Researcher: The target is a type III secretion protein from Vibrio: MKAEINKSWVRFCCFPWELGHNSWYPDWMKELETPDLEVLSQLYITELSHYFGLTHPNVFSPPPLLVDYIHTRYTQPEKFDALSEQVLFQRSSYEMKSIESDWAFSFSKGLPSGLLLQACPEPQTALNHLTAYWLQTRFPVFWSHTRLLLPKAAAESPLPSTLSFCDKKINLFFLSLIKKVSTCYEYNR

The starting binder is: SRRSRFARIRRAFRKLPGSNSPSSPEDIRRRREERKRYRQRLVQQARAQGNDEWVELLLEVLR

Folding the sequences together gives this model.
Amino acid sequence: MKAEINKSWVRFCCFPWELGHNSWYPDWMKELETPDLEVLSQLYITELSHYFGLTHPNVFSPPPLLVDYIHTRYTQPEKFDALSEQVLFQRSSYEMKSIESDWAFSFSKGLPSGLLLQACPEPQTALNHLTAYWLQTRFPVFWSHTRLLLPKAAAESPLPSTLSFCDKKINLFFLSLIKKVSTCYEYNR
Amino acid sequence: SRRSRFARIRRAFRKLPGSNSPSSPEDIRRRREERKRYRQRLVQQARAQGNDEWVELLLEVLR
Repeated sequence: MKAEINKSWVRFCCFPWELGHNSWYPDWMKELETPDLEVLSQLYITELSHYFGLTHPNVFSPPPLLVDYIHTRYTQPEKFDALSEQVLFQRSSYEMKSIESDWAFSFSKGLPSGLLLQACPEPQTALNHLTAYWLQTRFPVFWSHTRLLLPKAAAESPLPSTLSFCDKKINLFFLSLIKKVSTCYEYNR
Repeated sequence: SRRSRFARIRRAFRKLPGSNSPSSPEDIRRRREERKRYRQRLVQQARAQGNDEWVELLLEVLR
């Protein structure tokens, strides 16, 4: 496992708000440039951890799939989002190579995209809710950190209880997606 | 400059709800000690896992 991947994970464990969605930030924090946010994080790690409601699980026995997911959020968030939308909804706000588009079409055939759009008509909102469901159910120990990656509304509002997803299929979706975005990271899990 | 950046950051942080502490030298020193103890607890957690690579990465990330 590359040191850069593990460094992303350690950085996320210490400063998850640095990768966080703006909806969690107070207004003054939204206006900070990245270098200033990084200095703030070092100086006020304790206060920010408390403000964002972090629990402190043992973060040094990480699930490999979650580590890879976090790494893609640091390195290729736009490609990850575009490919996710293409696979789930046959839509992309990002130009993709025809090989990636063909892969997304073939893989999409097994997913319950229609049921998801029925509950959440906006594709990006639907993807955020599915991602919240996956992170919360698959990695519940890390939810205090991973919820910050999502719009606050998606993290705080579960999908309707009438929706039933195959957890194995959802996990395979994210595994396959992370693997496709990150050609350098071919992990058995 | 580094001083100007820290001044901006201290001003921004004072707007965080629940952080109405005065900026006395004693408060600054206390926060520095709390940050040091927090860092030490994270390093201790990593050491308890018996993985020196995690400890090295943690020390690199926490400046």

Modeller: All structures and binding effects here come from computation, not measurement.

Researcher: Could you help me understand how the binder edits Phe6Leu and Leu57Lys affect recognition of the target?

Modeller: Predicted recognition is essentially the same, so the starting design remains our template, the best so far. Leu6 only grazes target Val39, where Phe6 packed. Lys57 trades target Asn6 for Ala3, and binder Glu60 loses its salt bridge to target Lys7.

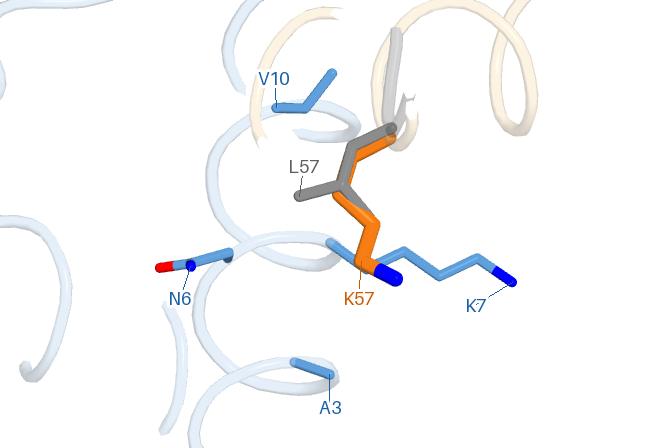
Leu57Lys, with the old side chain gray, the new one orange, and target Ala3, Asn6, Lys7 and Val10 blue. Throughout, dashed lines are the polar contacts of just the one model drawn; the discussion ignores those that don't recur across predictions.

Researcher: Would Arg10Leu with Phe13Met hurt how the binder sticks?

Modeller: No, no real effect is predicted, and the template stays. Leu10 settles against target Tyr44, while flexible Met13 exchanges target Glu47 for Trp28 and Leu48. Losses elsewhere, including binder Arg8's salt bridge to target Asp36, may offset the added packing.

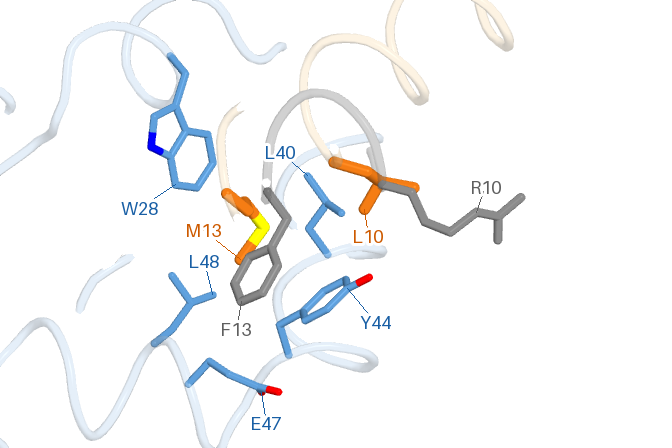
Phe13Met and Arg10Leu with target Trp28, Leu40, Tyr44, Glu47 and Leu48.

Researcher: If Gln49Ala were made, would binding suffer?

Modeller: No, predicted binding improves, and this variant becomes the template. Alanine gives up target Asn58 and a hydrogen bond to target Ser61 but still touches target Phe60. Binder Trp54 gains a hydrogen bond to Phe60's backbone, so the smaller side chain may let that loop sit more favorably.

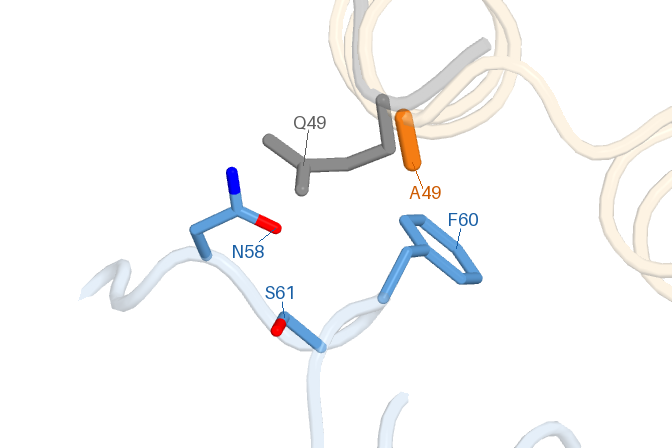
Gln49Ala beside target Asn58, Phe60 and Ser61.

Researcher: What does Phe13Tyr do to recognition?

Modeller: It looks essentially the same in the prediction, so the edit is dropped. With its added hydroxyl, the ring still lies against target Tyr44 and Glu47 but leaves Leu40.

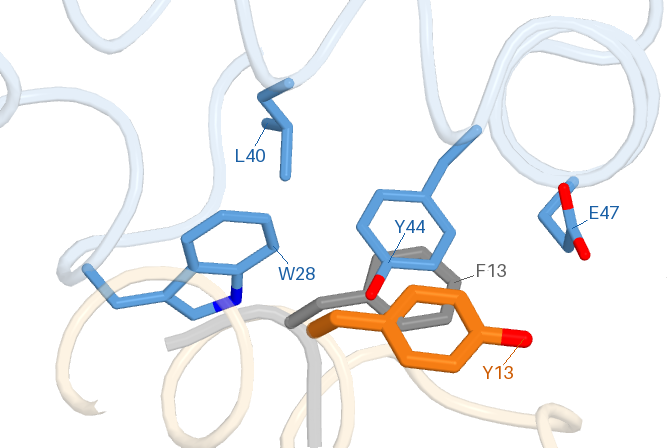
Phe13Tyr with target Trp28, Leu40, Tyr44 and Glu47.

Researcher: Would Phe13Tyr together with Arg63Lys hurt?

Modeller: No, little change is expected, and neither is kept. Tyr13 again loses target Leu40. Lys63 preserves arginine's positive charge, its packing against target Gln42 and its backbone hydrogen bond to that residue.

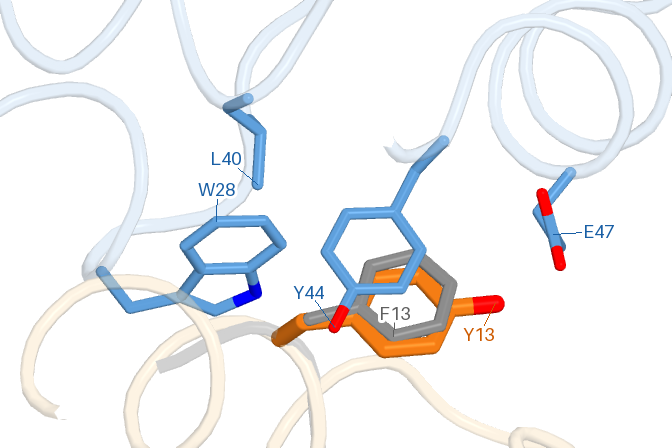
Phe13Tyr among target Trp28, Leu40, Tyr44 and Glu47.

Researcher: With Tyr38Glu and Leu57Phe, would binding suffer?

Modeller: Yes, predicted binding suffers badly, so the template stands. In it, Tyr38 rests on target Ile45 and hydrogen-bonds to Ser49, while binder Leu57 meets target Asn6 and Lys7. The variant cannot be placed reliably, so its contacts are unknown. Putting a charge beside hydrophobic Ile45 could be costly, but so could the bulkier Phe57.

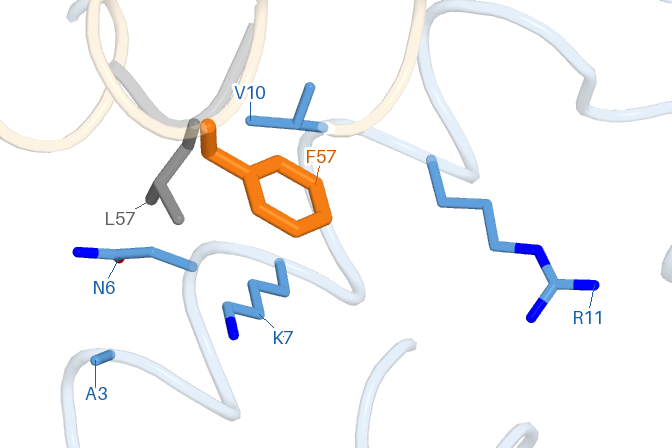
Leu57Phe with target Ala3, Asn6, Lys7, Val10 and Arg11.

Researcher: How does Phe6Val affect recognition?

Modeller: Modelled recognition is about level, and Phe6 stays. Its ring packs against target Val39 and Leu43, which the shorter valine scarcely reaches, suggesting that this packing contributes little.

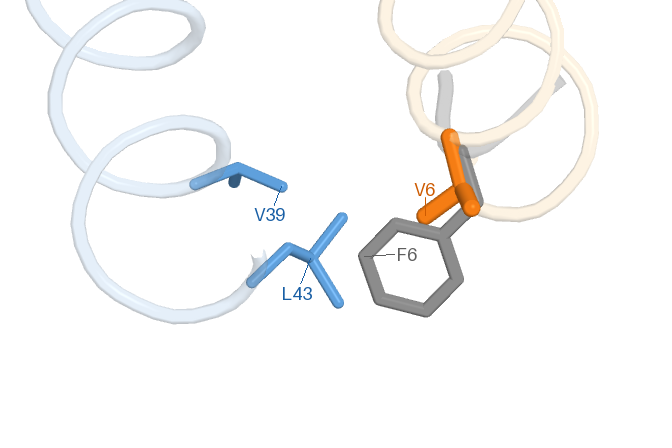
Phe6Val beside target Val39 and Leu43.

Researcher: Would Tyr38Phe weaken the binder's hold?

Modeller: No, it is predicted to make no real difference, so Tyr38 remains. Removing the hydroxyl costs the hydrogen bond to target Ser49, but the ring keeps target Ile45 and adds Thr46 and His56. The ring probably matters more than the hydroxyl.

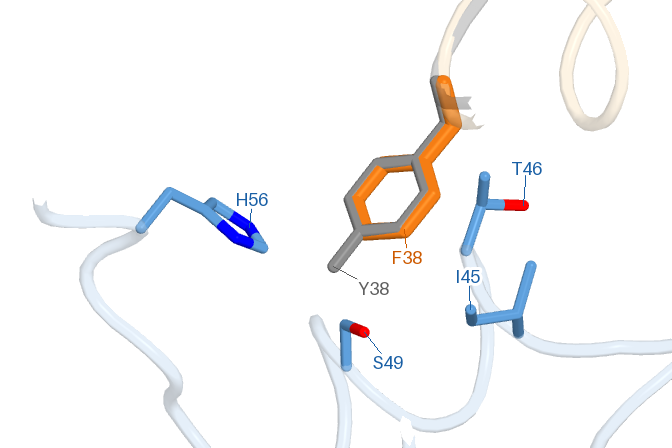
Tyr38Phe with target Ile45, Thr46, Ser49 and His56.

Researcher: If Phe13Tyr and Leu16Met were made, would binding suffer?

Modeller: No, it is expected to improve, and both enter the template. Tyr13 keeps phenylalanine's contacts with target Leu40, Tyr44 and Glu47 and adds Trp28. Met16, like leucine, lies against target Trp28 and Tyr51. Since Phe13Tyr alone was neutral, pliable methionine may fit those rings better, either by itself or in partnership with Tyr13.

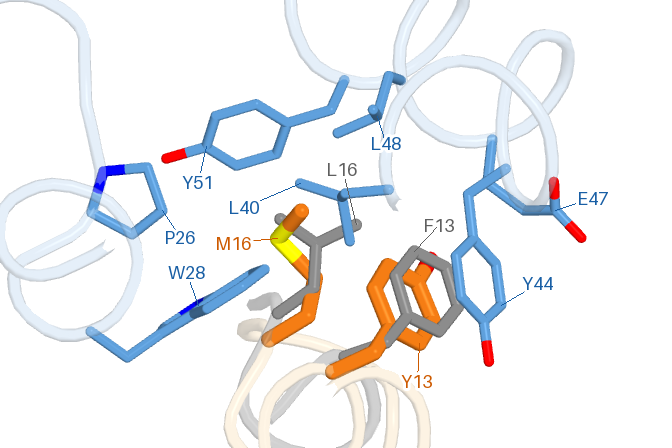
Phe13Tyr and Leu16Met with target Trp28, Leu40, Tyr44, Glu47 and Tyr51.

Researcher: I wonder what Ile28Leu and Glu34Lys do to recognition.

Modeller: It is computed to be much the same, so neither carries forward. Binder position 28 has no lasting contact with either side chain, and position 34 only brushes target Thr46 whichever charge it bears.

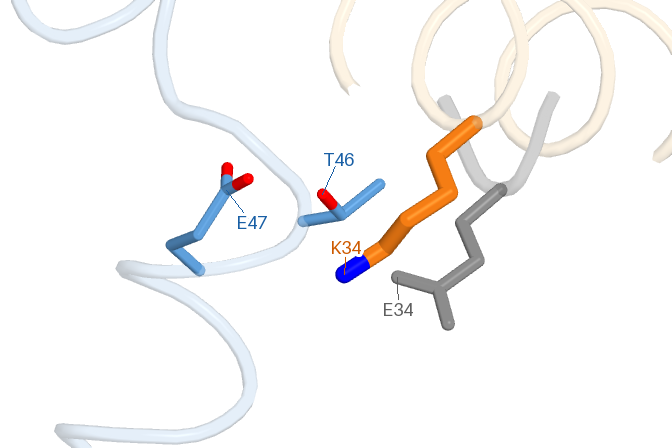
Glu34Lys near target Thr46 and Glu47.

Researcher: Would Arg10Gln plus Val61Leu hurt binding?

Modeller: Yes, the pair is predicted to hurt and is left out. Gln10, like arginine, hardly meets the target. Leu61 retains valine's contacts with target Val10, Arg11, Cys14, Phe15 and Gln42. However, binder Glu60 loses its salt bridge to target Lys7, and binder Arg63 its backbone hydrogen bond to Gln42. The larger leucine may displace its neighbors, though it is not tested alone.

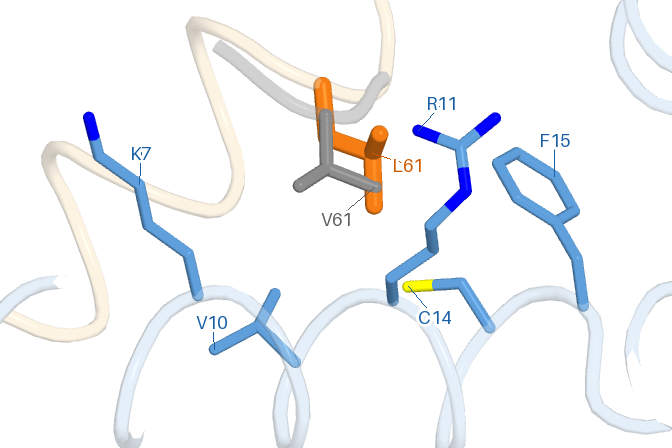
Val61Leu with target Lys7, Val10, Arg11, Cys14 and Phe15.

Researcher: Would binding suffer under Glu34Lys and Leu42Ala?

Modeller: No, predicted binding holds steady, as does the template. Lys34 now packs against target Thr46 and forms a salt bridge with Glu47, while binder Ala42 loses leucine's faint touch on target Cys14. Binder Arg39 also loses a hydrogen bond to target Gln42, so gains and losses may cancel.

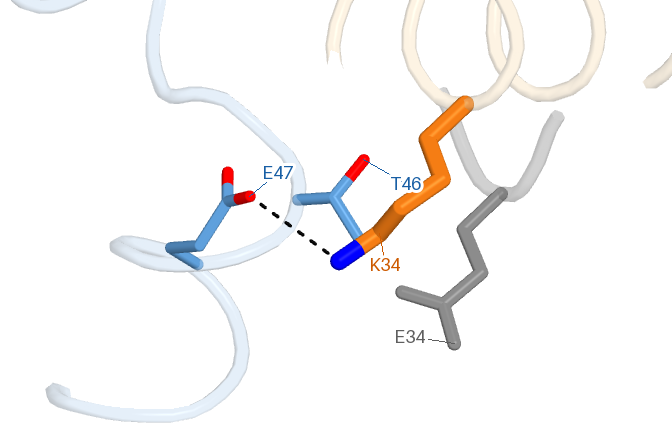
Glu34Lys beside target Thr46 and Glu47.

Researcher: What is the effect of Arg39Gln on recognition?

Modeller: Essentially none is predicted, and Arg39 stays. Arginine hydrogen-bonds to both the backbone and side chain of target Gln42, whereas the shorter glutamine makes no consistent contact. Those bonds seem dispensable, perhaps because water can replace them.

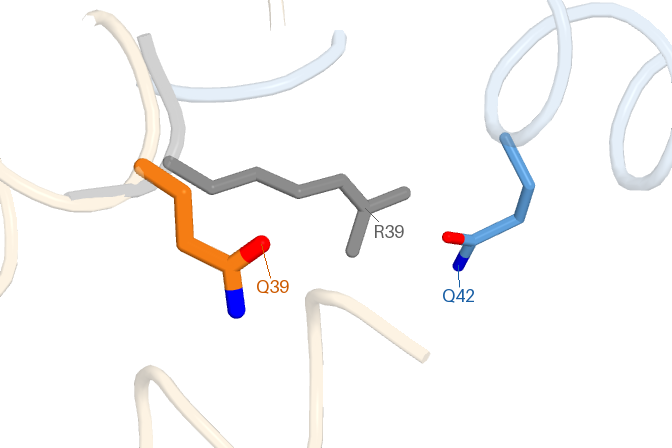
Arg39Gln with target Gln42.

Researcher: Would Glu34Phe and Leu57Ala hurt how the binder sticks?

Modeller: Yes, they are expected to hurt, so both are discarded. Phe34 finds no stable partner, where glutamate skimmed target Thr46. Ala57 keeps target Asn6 but swaps Lys7 for Val10, and binder Val61 loses target Cys14. Thinner packing along this target helix may contribute, but either edit could be responsible.

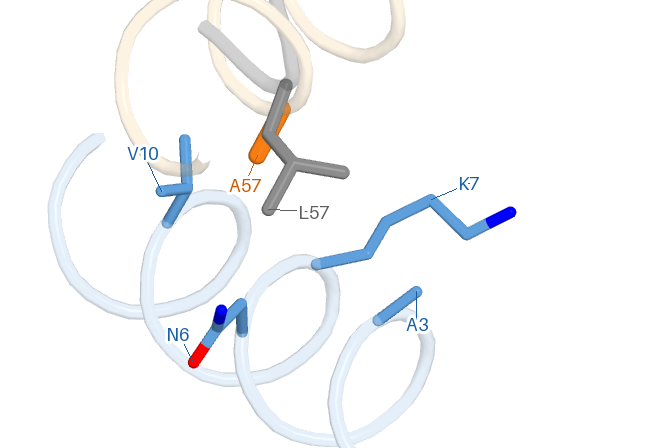
Leu57Ala with target Ala3, Asn6, Lys7 and Val10.

Researcher: If Tyr38Gly and Ala46Val were made, would binding suffer?

Modeller: Yes, modelled binding falls sharply, and the template is unchanged. Gly38 forfeits all of tyrosine's contacts with target Ile45, Thr46, Ser49 and His56, and glycine tends to destabilize helices. Binder positions 45 and 46 both come away from target Phe60, perhaps because branched valine fits poorly where alanine sat.

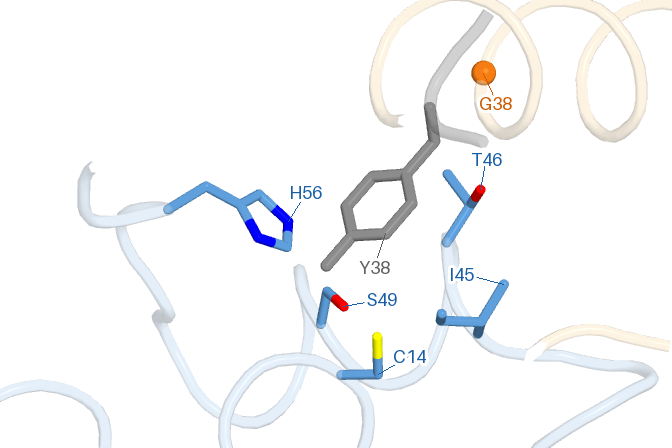
Tyr38Gly with target Ile45, Thr46, Ser49 and His56.

Researcher: Could you explain how Leu58Val and Arg63Tyr affect recognition?

Modeller: Predicted recognition improves, making this variant the template. Binder position 58 shifts from target Val10 to Phe60, while Tyr63 gives up arginine's hold on target Gln42 without finding another. Farther off, binder Arg35 gains packing on target Thr46 and a salt bridge with Glu47. The binder may settle differently, but neither edit can be credited alone.

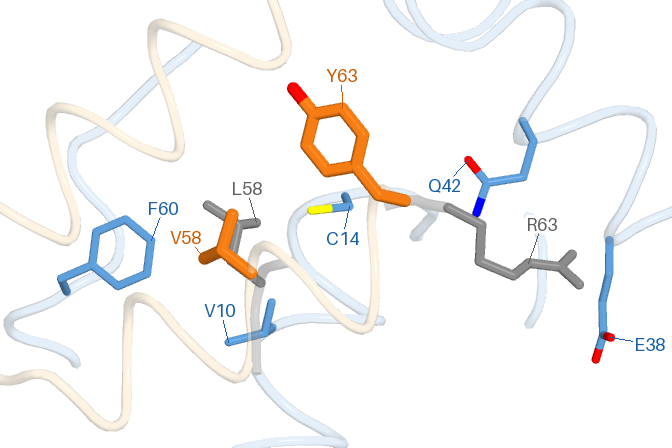
Leu58Val and Arg63Tyr with target Val10, Cys14, Gln42 and Phe60.

Researcher: Would Leu42Glu with Leu62Tyr hurt?

Modeller: Yes, they are predicted to hurt a great deal and are not kept. Tyr62 adds target Phe15 and Ile45 to leucine's contact with Cys14, but binder Glu42 brings a charge near hydrophobic target Val59 and Phe60. Binder Arg35 loses its salt bridge, and binder Trp54 its hydrogen bond. The charge, the larger ring or both may disturb the fit.

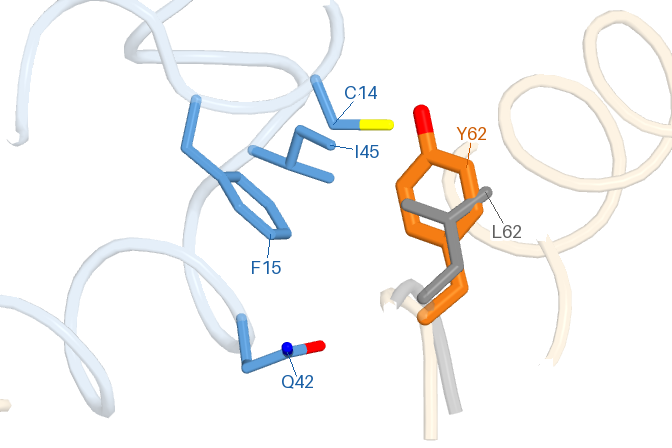
Leu62Tyr with target Cys14, Phe15, Gln42 and Ile45.

Researcher: With Ile9Val and Leu42Ala, would binding suffer?

Modeller: Yes, computed binding suffers, so the template stays. Val9 meets target Asp36, Val39 and Leu40 as isoleucine did, and binder Ala42 only grazes target Phe60, whose backbone loses its hydrogen bond with binder Trp54. Leu42Ala was tolerated earlier, hinting that Val9 fills its site less well, but that was with another template and partner edit.

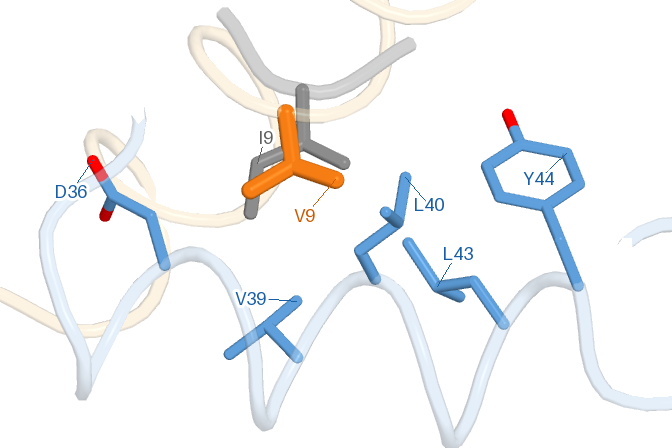
Ile9Val with target Asp36, Val39, Leu40 and Leu43.

Researcher: Which design is best overall?

Modeller: The one carrying Phe13Tyr, Leu16Met, Gln49Ala, Leu58Val and Arg63Tyr, which has a confidently modelled interface and is predicted to bind far better than the start: SRRSRFARIRRAYRKMPGSNSPSSPEDIRRRREERKRYRQRLVQQARAAGNDEWVELVLEVLY

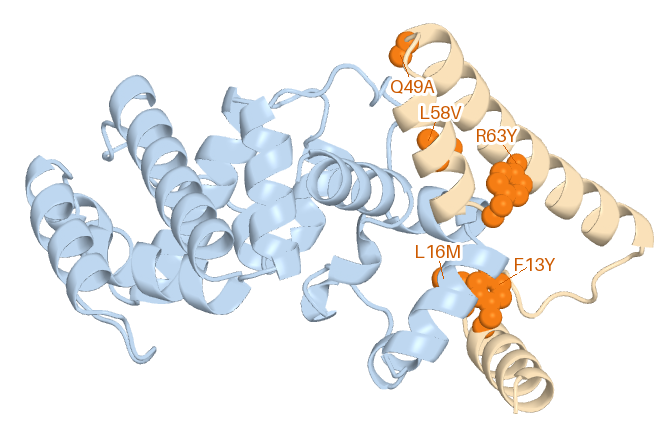
The whole final complex, with the target pale blue, the binder pale orange and side chains that differ from the start as orange spheres.

Researcher: What does this target want from a binder?

Modeller: The predictions favor well-fitted hydrophobic packing in three areas. In the first, binder Ile9 covers target Val39 and Leu40, and binder Tyr13 and Met16 share target Trp28. In the second, an aromatic ring at binder position 38, tyrosine or phenylalanine, covers target Ile45. In the third, binder Trp54, Val58 and small Ala46 gather around target Phe60, with alanine preferred to glutamine at binder position 49, while binder Val61 and Leu62 meet target Cys14.

Salt bridges accompany this packing, from binder Arg5 and Arg8 to target Asp36, binder Arg35 to target Glu47, and binder Glu60 to target Lys7. Binder positions 6 and 39 look forgiving.

The predictions disfavor variants that remove the ring at binder position 38, put an acid at 42, enlarge 46, 61 or 62, or shrink 9 or 57, although each of those warnings comes from paired edits. Extra contacts alone do not ensure better predicted binding.